Scientist: The target is a single-stranded DNA-binding protein from Lacticaseibacillus. Where does our nanobody sit on it?

Colleague: It is modelled against a set of beta strands and their adjoining loops. All structures and changes in binding here are predictions, not measurements.

Scientist: The target sequence is: MNNVNLIGRIATDVKTGNGVVSSLLAVHRIYHSQDGQDTDFIPLSVFGHQADNFEKMVKKGQMIGIDGSIKTSEYIDKSTGEKKYGWSVALSHFYLLDSGHHDASPKA

The starting nanobody is: QLQLVESGGGLVQAGGSMRLSCAASRNIADDEVGWHRQAPGKQRELVAKILLGNIYYADSVKGRFTISRDNTKNTVYLQMNSLKVEDTAVYYCAALDLFRREDYWGQGTQVTVSS

Numbering runs sequentially along each chain, without an antibody scheme. Each round is compared with the baseline, the best design so far. What does N54M do, in the binder's CDR2 loop?

Colleague: It is predicted to destabilize the complex severely. Asn54 lies against the target's Gln37 and Phe41 and hydrogen-bonds to the Thr39 backbone. With methionine, no reliable binding arrangement emerges, perhaps because its side chain cannot replace that bond.

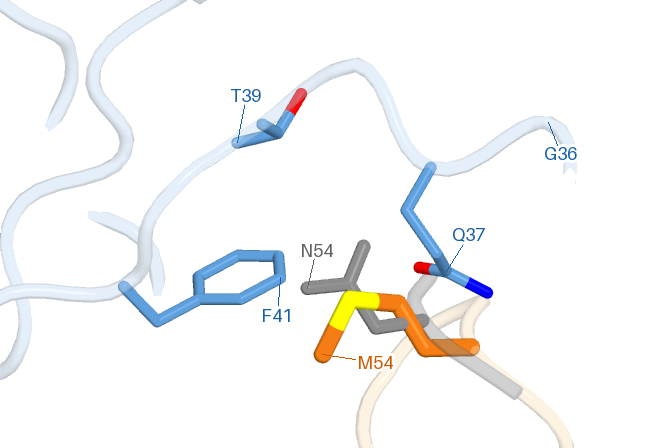
N54M, with the old side chain gray, the new one orange, and target Gln37, Thr39 and Phe41 blue. These views use one predicted model apiece and draw its polar contacts as dashes; only those that persist from model to model count as bonds in the text.

Scientist: And L51V, in the same loop?

Colleague: Predicted affinity decreases. Leu51 touches target Leu24 and Phe41, while the shorter valine reaches only Phe41. The binder shifts, and although its Lys49 gains a salt bridge to target Asp35, its Asn54 loses hold of Thr39 and Phe41.

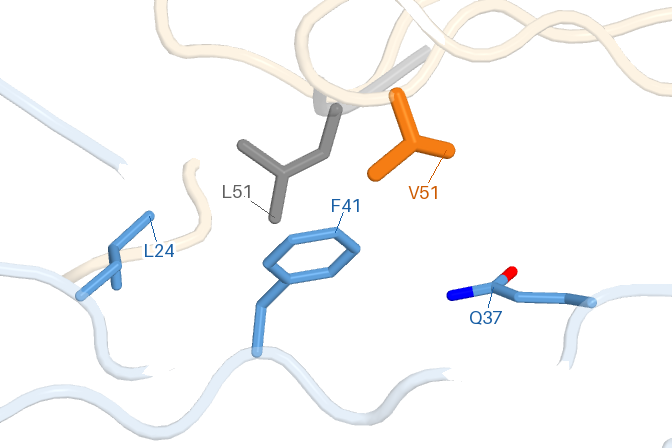
L51V beside target Leu24, Gln37 and Phe41.

Scientist: What about L51T?

Colleague: Predicted affinity falls sharply, and the binder cannot be placed with confidence. Threonine is both shorter and more polar than leucine, which probably suits the target's hydrophobic Leu24 and Phe41 poorly.

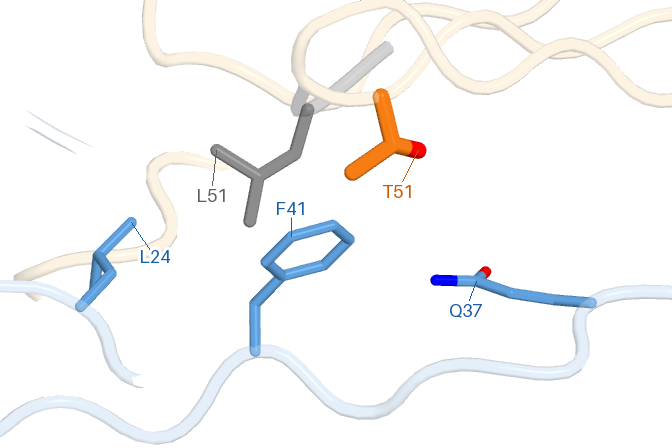
L51T beside target Leu24, Gln37 and Phe41.

Scientist: How do F99L and D103H fare together, in CDR3?

Colleague: They are predicted to stabilize the complex, and both enter the baseline. Leu99 keeps phenylalanine's contacts with target Lys15, Ser22, Ser23 and Leu24, trading Thr12 for Pro43. Asp103 has a salt bridge to target Lys84 but sits near the similarly charged Asp77, whereas histidine gives up the bridge and hydrogen-bonds to Asp77. The binder shifts, and its Asp97 replaces its Asp30 as the salt-bridge partner of Lys15. This round alone cannot divide the credit.

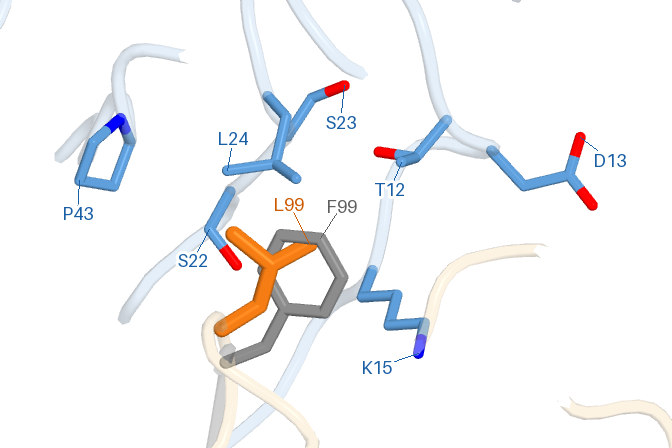
F99L among target Thr12, Lys15, Leu24 and Pro43.

Scientist: What happens with R100G, also in CDR3?

Colleague: Predicted affinity is essentially unchanged, so the baseline stays. Glycine removes a positive charge near target Lys15, but also the arginine's packing against it. The effects may cancel.

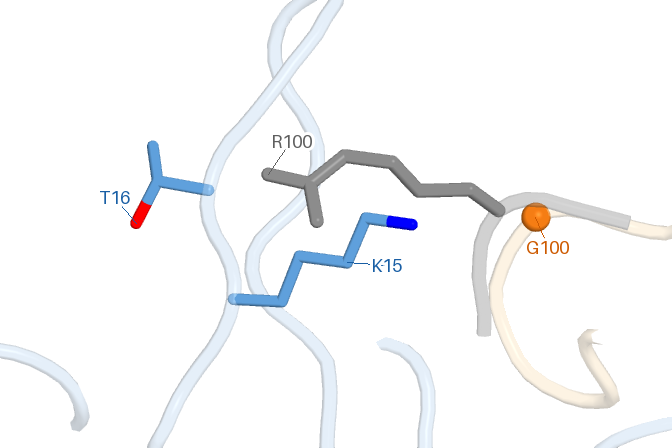
R100G near target Lys15 and Thr16.

Scientist: And L99F by itself?

Colleague: That reversal is predicted to destabilize the complex. Phenylalanine regains target Thr12 but loses Pro43, and Lys15 switches from binder Asp97 back to Asp30. With His103 held constant, the comparison shows that leucine contributes in its own right.

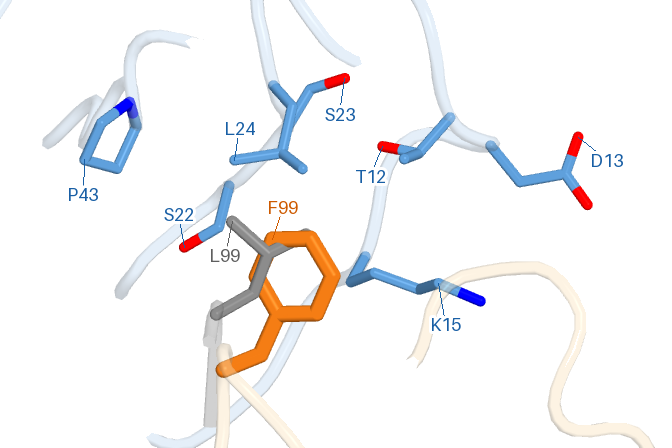
L99F among target Thr12, Lys15, Leu24 and Pro43.

Scientist: What does the CDR3 charge reversal R101E do?

Colleague: Predicted affinity increases, making this the baseline. Both side chains hydrogen-bond to target Ser73 and rest against Tyr75. The contact with target Gly86 goes, and the binder's framework Trp105 gains a hydrogen bond to Asp77. That bond may help, though the contacts offer no firm explanation.

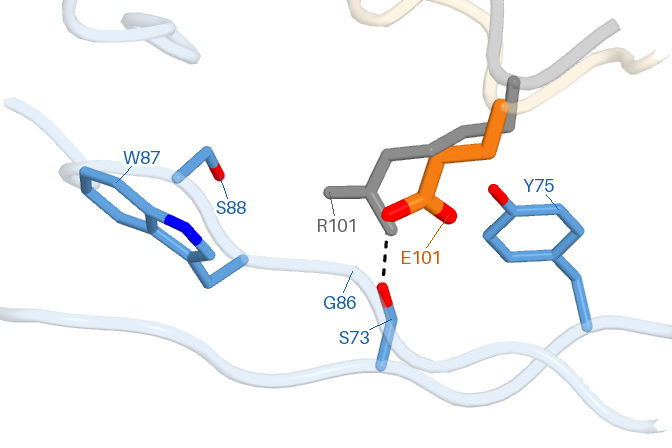
R101E with target Ser73, Tyr75 and Gly86.

Scientist: How about G53P in CDR2 together with L99I?

Colleague: The pair is predicted to destabilize the complex greatly. In the baseline, Gly53 just grazes target Phe41, while Leu99 nestles by Leu24 and Pro43. The variant has no dependable placement. Proline could strain the loop, or isoleucine's branching could fit badly, but neither mutation is tested alone.

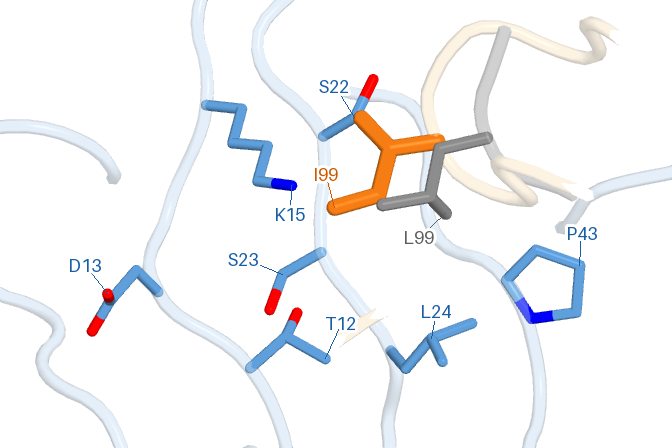
L99I among target Lys15, Ser22, Leu24 and Pro43.

Scientist: And L99F paired with R100N?

Colleague: Predicted affinity goes down. Asn100 removes the like charge beside target Lys15 but only brushes Asn18. Phe99 again lacks the Pro43 contact, and binder Asp97 again loses its salt bridge. That resembles L99F alone, although the asparagine's share is unknown.

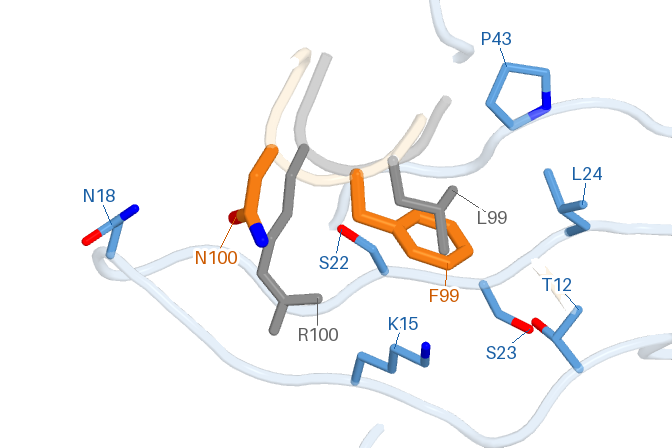
L99F and R100N with target Lys15, Asn18, Leu24 and Pro43.

Scientist: What comes of H103V?

Colleague: It is predicted to stabilize the complex and joins the baseline. Histidine's hydrogen bond to target Asp77 disappears, but valine fits against both Asp77 and Lys84. A compact, uncharged group may suit the carbon portions of those oppositely charged side chains.

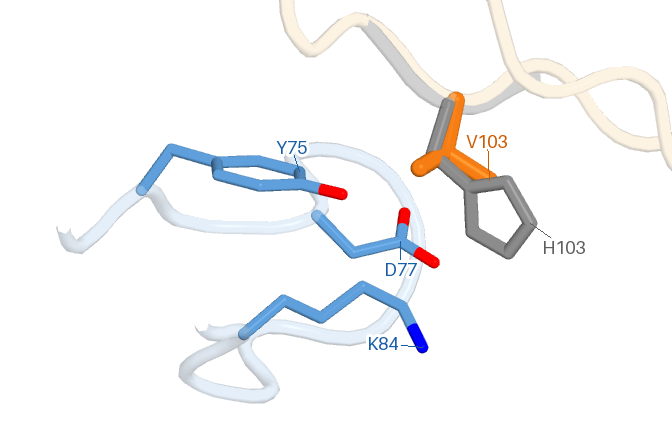
H103V beside target Tyr75, Asp77 and Lys84.

Scientist: What about E101I?

Colleague: There is a large decrease in predicted affinity. Isoleucine touches target Tyr75 and Gly86 but cannot make glutamate's hydrogen bond to Ser73. Elsewhere, binder Asp97 loses its bridge to Lys15, and Val103 parts from Lys84.

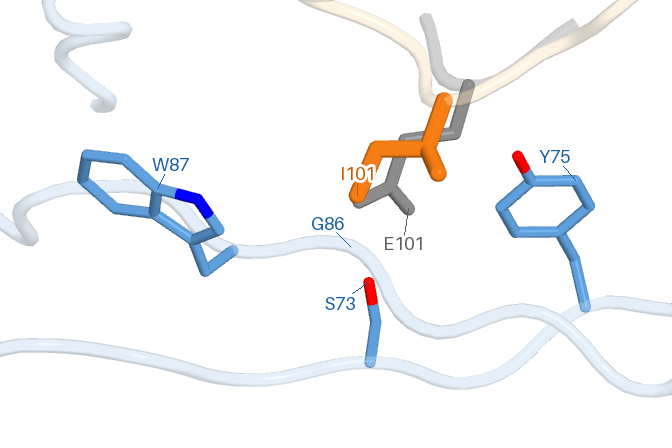
E101I with target Ser73, Tyr75 and Gly86.

Scientist: And E101Y?

Colleague: Predicted affinity decreases, though less steeply. Tyrosine also touches target Tyr75 and Gly86, and both the Ser73 bond and Val103's contact with Lys84 are lost. Its hydroxyl does not stand in for glutamate, suggesting that the polar group's placement matters.

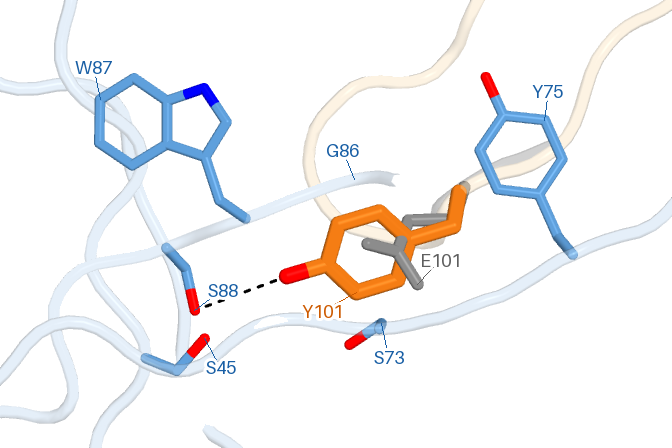
E101Y with target Ser73, Tyr75, Gly86 and Trp87.

Scientist: What does L51I do alongside V103R?

Colleague: Together they are predicted to destabilize the complex strongly. Leu51 touches target Phe41 and Val103 touches Asp77 and Lys84, but the variant yields no trustworthy arrangement to compare. Altered branching at the first position or a long, positive side chain at the second could be responsible.

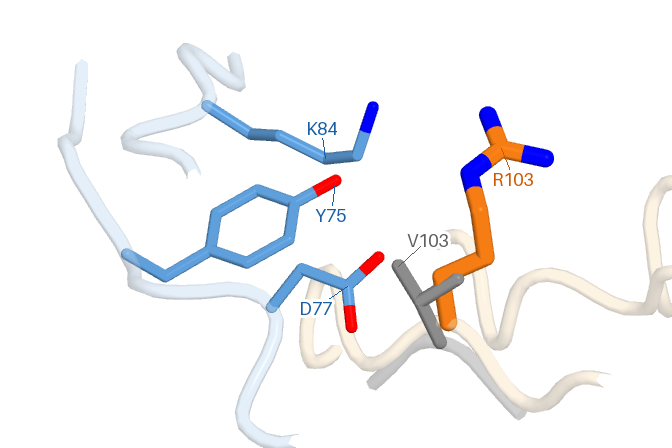
V103R laid onto the baseline's pose, near target Tyr75, Asp77 and Lys84.

Scientist: Back in CDR2, how does N54I fare?

Colleague: Predicted affinity drops steeply. Isoleucine preserves the packing against target Gln37 and Phe41 but loses the hydrogen bond to the Thr39 backbone. Taken with N54M, this suggests that hydrophobic contact cannot make up for that bond.

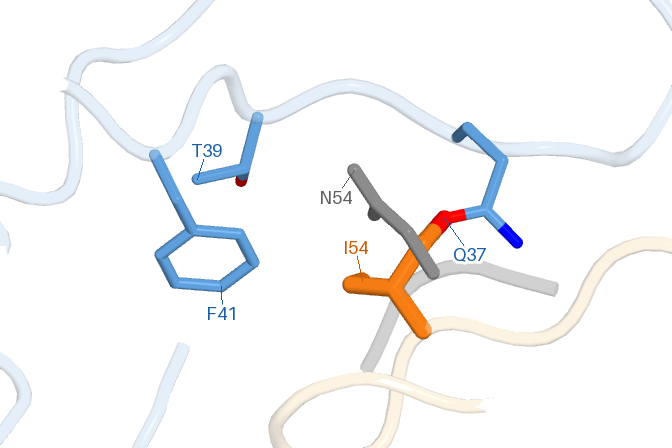
N54I beside target Gln37, Thr39 and Phe41.

Scientist: And D31W, in CDR1?

Colleague: It leaves predicted affinity about level and is not carried forward. Aspartate and tryptophan each only skim target Lys15, which may be why such a different side chain matters so little.

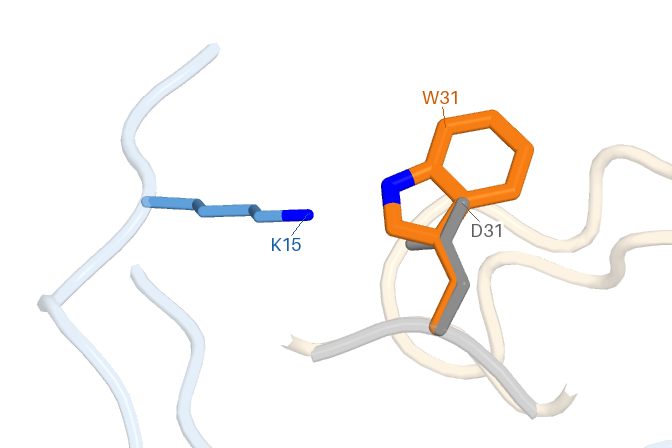
D31W near target Lys15.

Scientist: What about D30S in CDR1 with I55T in CDR2?

Colleague: They are predicted to destabilize the complex substantially. Ser30 keeps the contact with target Thr12 and adds a hydrogen bond to Lys15, while Thr55 retains the backbone bond to Gln37. Binder Arg26 comes near the like-charged Lys15, but Asp31 gains a salt bridge to it. These contacts do not explain so large a loss or single out either mutation.

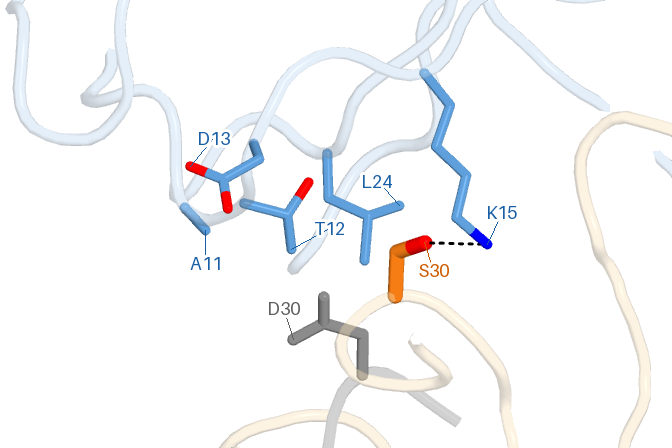
D30S with target Thr12, Asp13 and Lys15.

Scientist: And D30Q alone?

Colleague: Predicted affinity decreases. Glutamine still touches target Thr12 and even adds a hydrogen bond to the Asp13 backbone, so the contacts give no clear cause. Both replacements of Asp30 remove a negative charge in the neighborhood of target Lys15, which might matter.

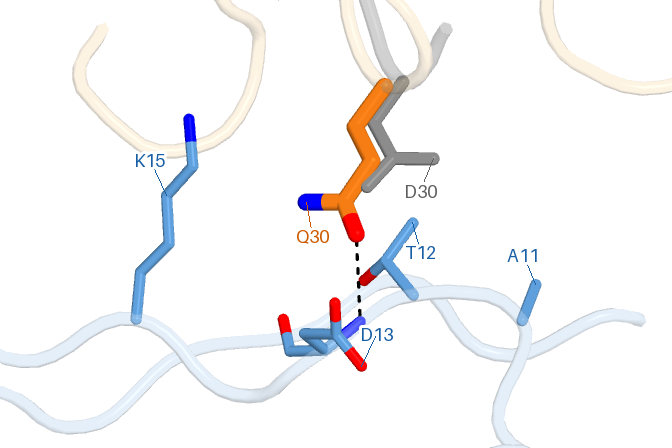
D30Q with target Thr12, Asp13 and Lys15.

Scientist: Which design ranks highest overall?

Colleague: The one carrying F99L, R101E and D103V relative to the start. Its predicted affinity is much higher, and its interface is modelled with confidence. Its sequence is: QLQLVESGGGLVQAGGSMRLSCAASRNIADDEVGWHRQAPGKQRELVAKILLGNIYYADSVKGRFTISRDNTKNTVYLQMNSLKVEDTAVYYCAALDLLREEVYWGQGTQVTVSS

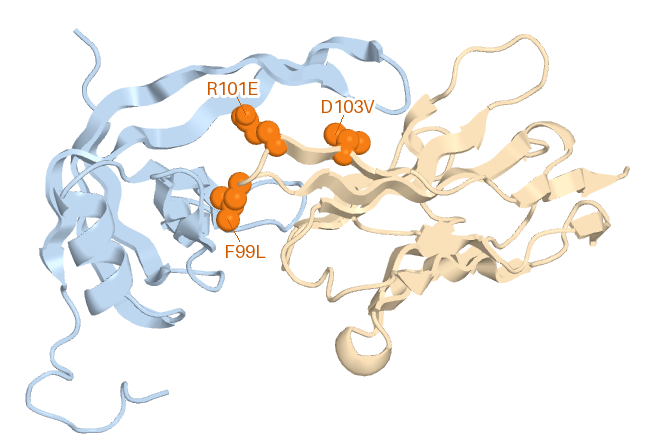
The final complex, with the target pale blue, the binder pale orange, and side chains that differ from the start as orange spheres.

Scientist: So what does this target want from a binder?

Colleague: The predictions favor closely fitting hydrophobic side chains beside well-placed hydrogen bonds. In CDR2, that means leucines at 51 and 52 against target Phe41, asparagine at 54 bonding to the Thr39 backbone, and the backbone of residue 55 bonding to Gln37.

In CDR3, they favor leucine at 99 by target Leu24 and Pro43, glutamate at 101 reaching Ser73 and Tyr75, and a compact valine at 103 against Asp77 and Lys84. Binder Asp97 pairs with target Lys15 and Trp105 bonds to Asp77, though neither binder residue is varied. In CDR1, aspartate remains preferred at 30.

They disfavor shorter or polar residues at 51, hydrophobic replacements at 54 and 101, and phenylalanine at 99. Positions 31 and 100 tolerate the single mutations tried. An added hydrogen bond is no guarantee, since Gln30 gains one and lowers predicted affinity, while Val103 gives one up and raises it.